# Substitutions in a minibinder against an anti-sigma factor antagonist

The target is an anti-sigma factor antagonist from Eubacteriales.

Target sequence: MRVEVIKIPEQFSVTEASEFREMTYNLMKVDQITFELDFSNCNFIDSTGLGVLVGLYKKCNETHSKMILKHLKKDVARVISMTRLDQIFTIL

Starting binder sequence: MLSDSDLELIIEVVKEVIELLREEGYEEVFGGMSDEEFIEYLRQELKNGNFDAVDKLYDEVINQ

Folding the sequences together gives this model.
């Protein structure tokens, strides 16, 4: 199982989420991956970004990969909790 | 208590999840409703403080 550490940009919305989805899906074509998503620089996420994370979570389950969210800042953590996605995601 | 902006953010996330599940052919969670009908159903449940339908929708993502 490979570990891929991915730094989430300061803003995680339409453009950033689309690039992230493409990259992560390509990585899973060749191996089972543990994605460690580093949110230490991320100040903002919208519904598109959240939807991409849900899609990655589902794809990880299908490929026996893992998705772990790390270092959430206050505003992003609030959004994930308020949308109840913290019941799904692995957050450290 | 949900603000209007928090409610709309949840609804926008729900729209993303609906699209994901529809693309993969998971239809039973929607109970025969169109996307518009299902979204309005969820909106009313959320206004009443009931998160069960959102949680059930997310369970479909998990249990695939």
């Amino acid at each position: 199982m490979r570990v891929e550490v991915i730094k989430i940009p300061e803003q995680f919305s339409v453009t950033e989420a689309s690039e992230f989805r493409e990259m992560t899906y390509n990585l899973m074509k060749v191996d089972q991956i543990t994605f460690e998503l580093d949110f230490s620089n991320c100040n903002f996420i919208d519904s598109t970004g959240l939807g991409v994370l849900v899609g990655l979570y589902k794809k990880c389950n299908e490929t026996h990969s893992k998705m772990i969210l790390k270092h959430l800042k206050k505003d992003v953590a609030r959004v994930i909790s308020m949308t109840r996605l913290d019941q799904i995601f692995t957050i450290l | 208590m949900l603000s209007d902006s928090d409610l709309e953010l949840i609804i926008e996330v729900v729209k993303e999840v609906i699209e994901l599940l529809r693309e993969e052919g998971y239809e039973e969670v929607f109970g025969g409703m169109s996307d518009e009908e299902f979204i309005e159903y969820l909106r009313q449940e959320l206004k009443n403080g009931n998160f069960d339908a959102v949680d059930k929708l997310y369970d479909e993502v998990i249990n695939q």

Every structure and binding outcome here is a prediction, with no experimental measurement behind it.

Mutant 1. According to the structural model, F51M leaves binding about where it is in the starting binder, our first working design. On binder helix 3, phenylalanine and methionine both rest against the target's R84, suggesting that this contact does not need an aromatic ring. The working design keeps F51.

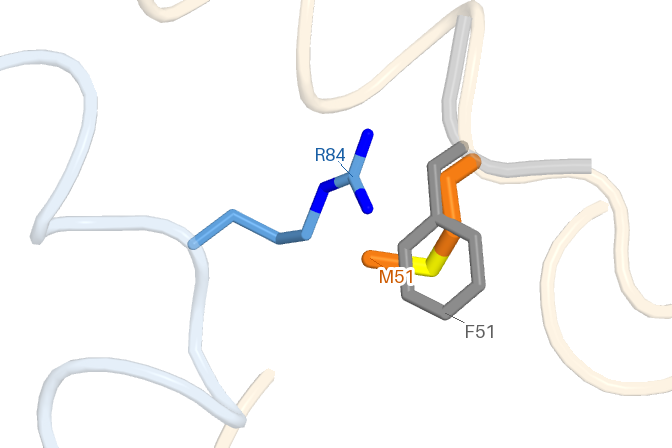
F51M beside target R84, with the old side chain in gray, the new one in orange and the target's residues in blue. Each close-up shows one of several predicted models, with close polar atoms joined by dashes; the description keeps to bonds found in a majority of the models.

Mutant 2. L9S weakens predicted binding. From binder helix 1, leucine touches the target's S47, V79, M82 and T83, whereas serine reaches only M82. A small polar side chain probably covers this largely nonpolar patch poorly, and the substitution is dropped.

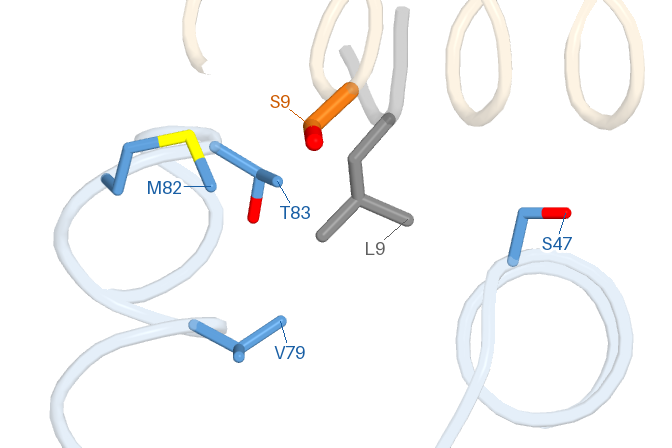
L9S with target S47, V79, M82 and T83.

Mutant 3. Taken on its own, V13H appears to disfavor binding in the model. Valine, on helix 1, meets target S47 and L50. Histidine trades S47 for T83, while the binder's L9 loses S47 and T83 and its I10 loses T83. The larger, more polar ring may disturb its neighbors' seating. V13 stays.

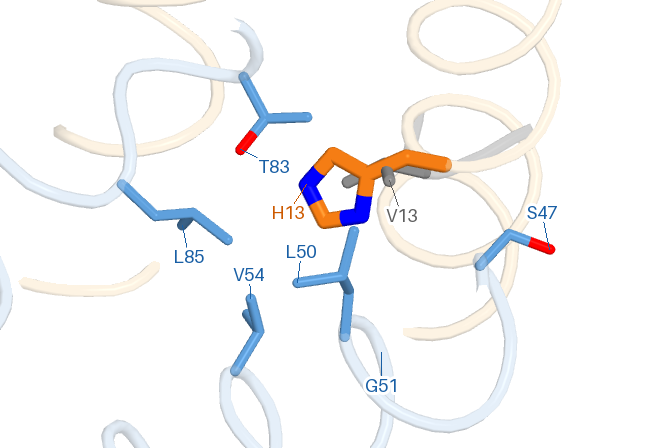
V13H among target S47, L50, G51, V54, T83 and L85.

Mutant 4. Against the working design, the L9I mutant roughly ties on predicted affinity and is not adopted. Of leucine's target partners, isoleucine retains only M82, just as serine does. The contacts alone therefore do not explain why it fares better than serine, though remaining hydrophobic may help.

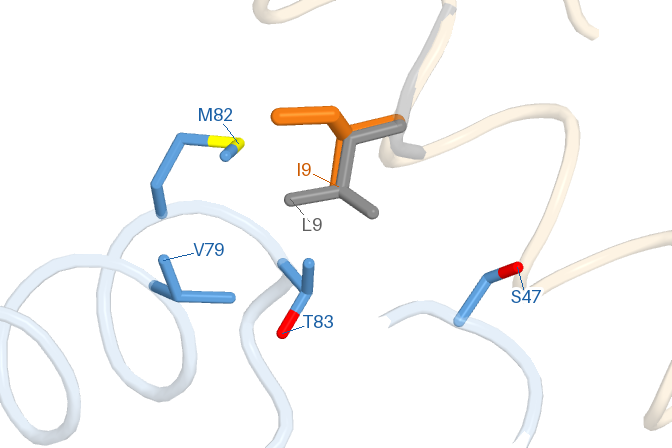
L9I with target S47, V79, M82 and T83.

Mutant 5. Were the binder to take on E12V, the expected result would be a loss of binding. The helix 1 glutamate only grazes target S47. Valine sits more firmly against it, but the binder's V61 loses target K58. These shifts offer no clear explanation; valine's low preference for helices is one possibility. E12 remains.

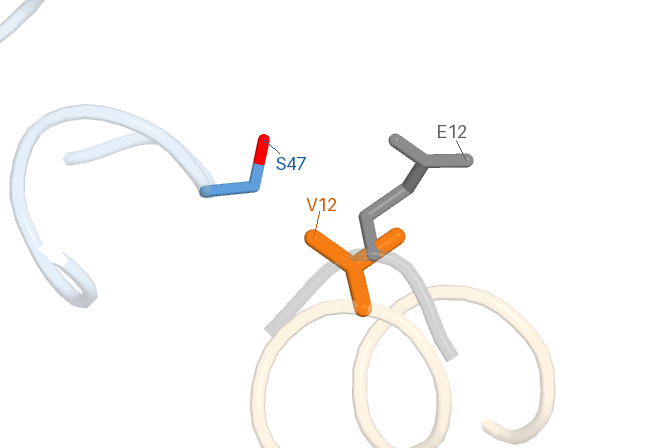
E12V next to target S47.

Mutant 6. The structural model has V13M decreasing binding to the target. Methionine keeps target S47 and L50 and adds T83, yet binder L9 loses T83 and binder E24 no longer lies as snugly against target K58. As with histidine, the new contact may come at a neighbor's expense. Valine is retained.

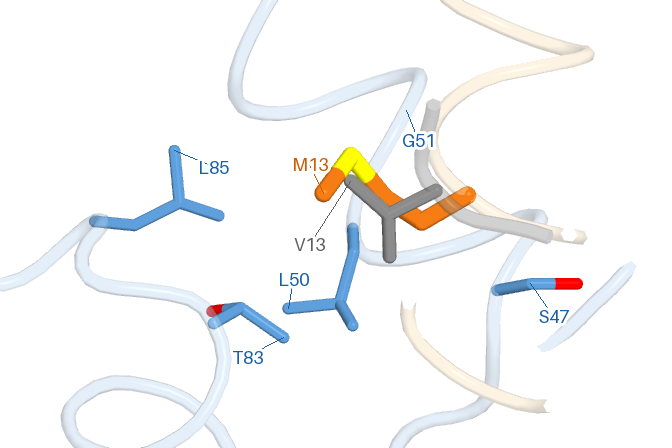
V13M among target S47, L50, G51, T83 and L85.

Mutant 7. E16I has essentially no effect on computed binding and is set aside. Either side chain lies against target G51 from helix 1, so the charge seems dispensable. New contacts elsewhere, with target Y57, L85 and Q87, bring no evident benefit.

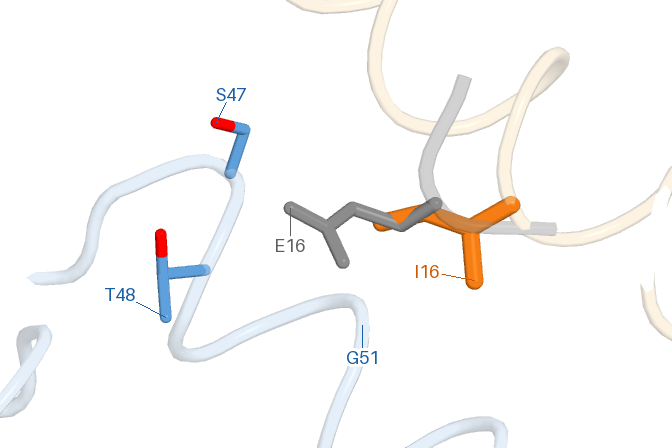
E16I near target S47, T48 and G51.

Mutant 8. By itself, Y58Q appears to disfavor modelled binding severely. The helix 3 tyrosine hydrogen-bonds to the backbone of target T83 and nestles against R84, L85 and I88. Glutamine preserves the hydrogen bond but loses L85, which suggests that the ring's broad nonpolar surface supplies something the bond cannot. Y58 stays.

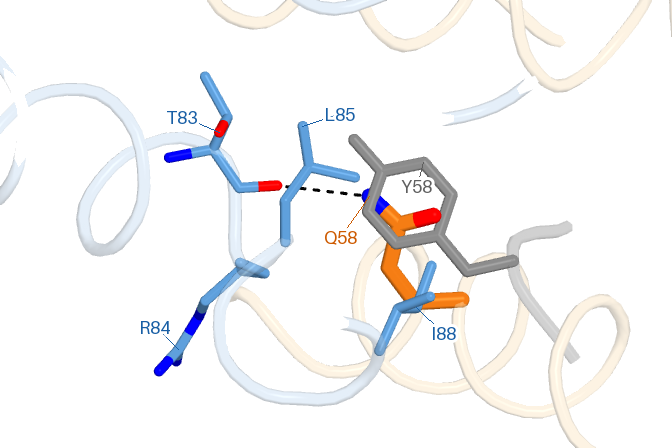
Y58Q with target T83, R84, L85 and I88.

Mutant 9. Compared with the working design, D6N loses on predicted affinity. Aspartate on helix 1 forms a salt bridge with target R78 and touches M82. Asparagine, similar in size but neutral, keeps only M82. The missing charge pair is the likely cause, although binder L9 and I10 also lose target V79 and M82, respectively. D6 is kept.

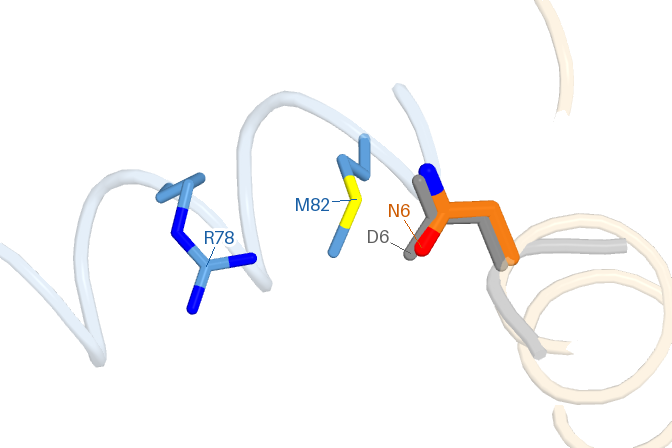
D6N beside target R78 and M82.

Mutant 10. Giving the binder L9F results in a predicted improvement in binding. Phenylalanine holds on to target S47, V79, M82 and T83 and extends to D46 and L50. Its large, flat ring probably fills this patch more completely than leucine, isoleucine or serine can. This mutant becomes the working design.

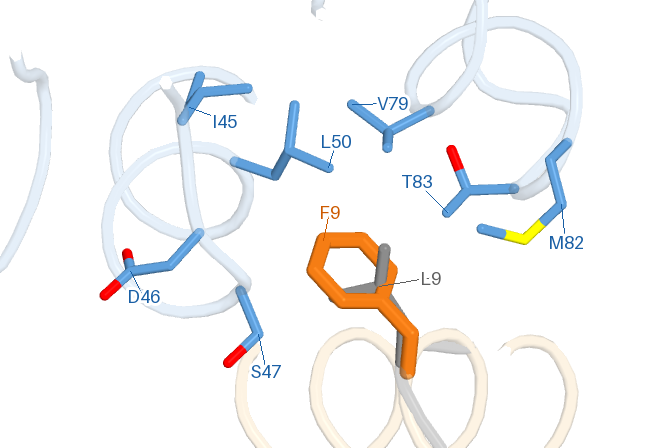
L9F among target I45, D46, S47, L50, V79, M82 and T83.

Mutant 11. According to the model, Y58Q, now made alongside F9, decreases binding to the target. Glutamine again keeps target R84 and I88 and loses L85, and this time its hydrogen bond goes to the backbone of R84 instead of T83. A loss in both backgrounds strengthens the case for the ring, and tyrosine is retained.

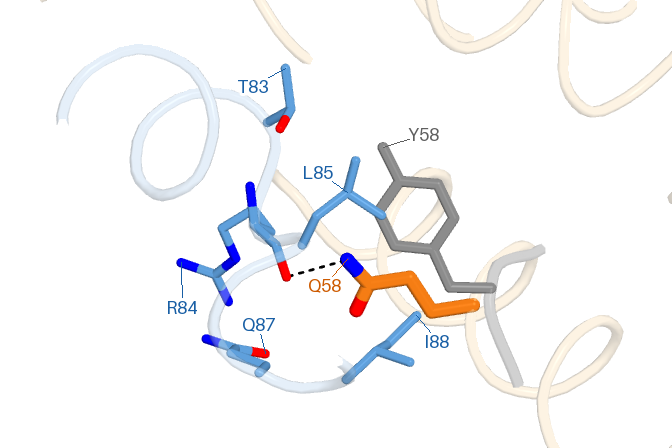
Y58Q with target T83, R84, L85, Q87 and I88.

Mutant 12. I10V makes little difference to predicted binding. On helix 1, valine reaches target M82 and T83 just as isoleucine does, so the extra carbon seems unnecessary for covering them. With no clear gain, the working design keeps I10.

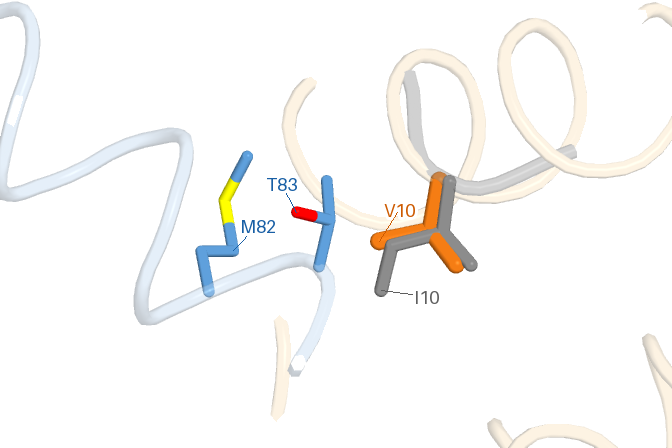
I10V beside target M82 and T83.

Mutant 13. Taken alone, E12L appears neutral for computed binding and is not carried forward. Leucine, like glutamate, merely brushes target S47. Because leucine also removes the charge, the earlier loss with valine may owe more to its branching near the backbone, though the two are tested in different backgrounds.

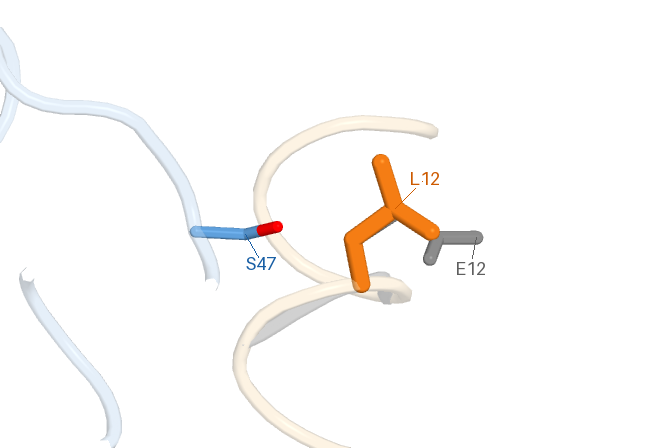
E12L next to target S47.

Mutant 14. Against the working design, the L57V mutant wins on predicted affinity. Neither side chain at this helix 3 position makes lasting contact with the target. Nearby, target Y57 switches partners from binder I62 to binder V61. A subtle resettling of the helix is plausible, but the contacts do not establish the cause. L57V joins L9F in the working design.

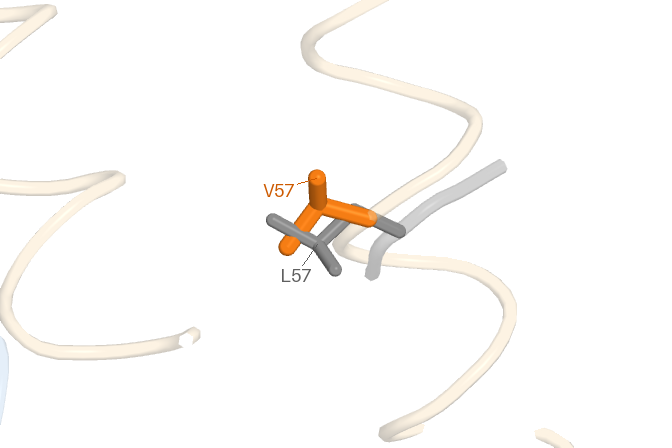
L57V, with no target residue near enough to be drawn.

Mutant 15. Were the binder to take on V13L, binding would be expected to stay about the same. Valine now touches target S47, L50 and T83, and leucine keeps the last two. Size alone thus seems not to explain the histidine and methionine results; shape, polarity or the changed background may matter. V13 stays.

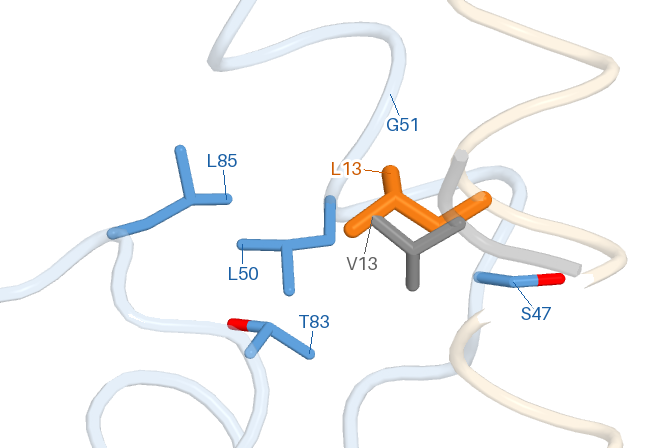
V13L among target S47, L50, G51, T83 and L85.

Mutant 16. In the structural model, V14L sharply decreases binding to the target. Neither residue at this helix 1 position engages the target consistently, and new contacts from binder E16 to target G51 and binder Y26 to target K58 do not explain the loss. The larger side chain may disrupt the binder's own packing. The substitution is discarded.

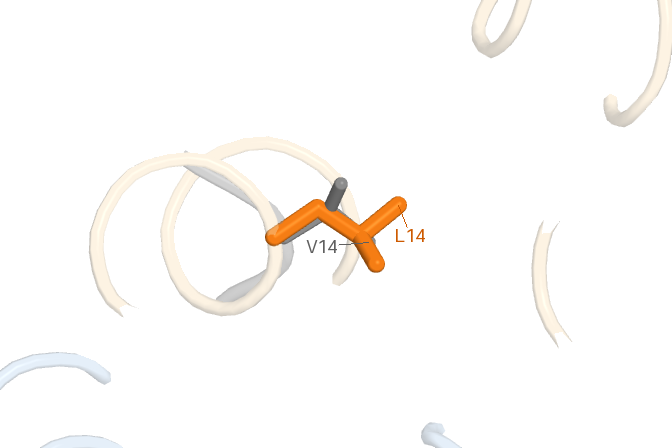
V14L, with no target residue near enough to be drawn.

Mutant 17. Q64S has no appreciable effect on predicted binding. The glutamine at the binder's C-terminal end leans on target K58, which serine hardly reaches. This contact seems to contribute little, perhaps because chain ends tend to be mobile. The working design is unchanged.

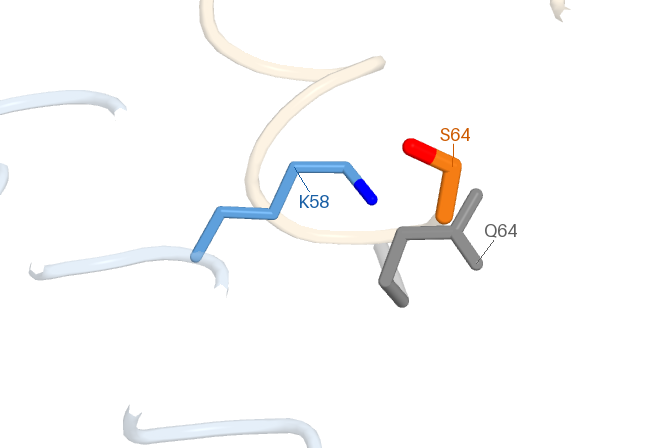
Q64S beside target K58.

Mutant 18. On its own, L20W appears to disfavor modelled binding. Leucine on helix 1 covers target V54 and G55, while tryptophan covers G55 and K58, and the salt bridge from binder E24 to K58 disappears. The bulky ring may displace that pairing, at a cost that new hydrogen bonds to target T48 and K58 apparently fail to repay. L20 remains.

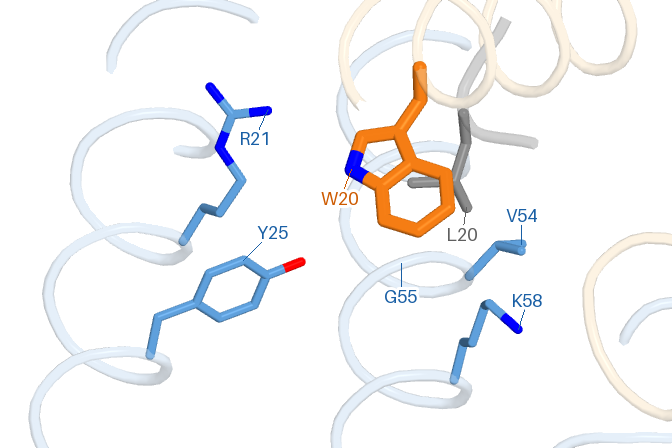
L20W among target R21, Y25, V54, G55 and K58.

The best design overall carries L9F and L57V. It is predicted to bind far better than the starting binder, and its interface is modelled with confidence.

Final binder sequence: MLSDSDLEFIIEVVKEVIELLREEGYEEVFGGMSDEEFIEYLRQELKNGNFDAVDKVYDEVINQ

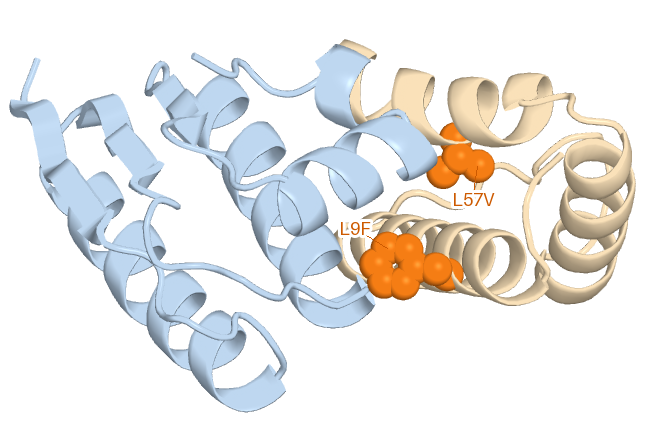
The final complex, with the target in pale blue, the binder in pale orange and the L9F and L57V side chains as orange spheres.

The predictions favor a binder that sets two aromatic side chains against this target's nonpolar surface. On helix 1, phenylalanine at position 9 spans the patch around target L50, V79 and M82. On helix 3, tyrosine at position 58 covers target L85 and I88 while hydrogen-bonding to the backbone of T83. Around them, moderately sized aliphatic residues suit the models: isoleucine or valine at binder position 10, valine or leucine at 13, and leucine at 20.

Acidic binder residues meet the target's basic ones, with D6 facing R78, E24 facing K58 and D55 facing R84, although only the first pairing is tested directly. Binder positions 16, 51 and 64 tolerate the substitutions tried, and position 12 accepts leucine but not valine. Away from direct contact, valine is favored over leucine at both 14 and 57.

For the binder, the predictions argue against serine at 9, glutamine at 58, neutralizing D6, histidine or methionine at 13, and tryptophan at 20. Extra bulk seems to pay when it extends a residue's reach while preserving the contacts already around it.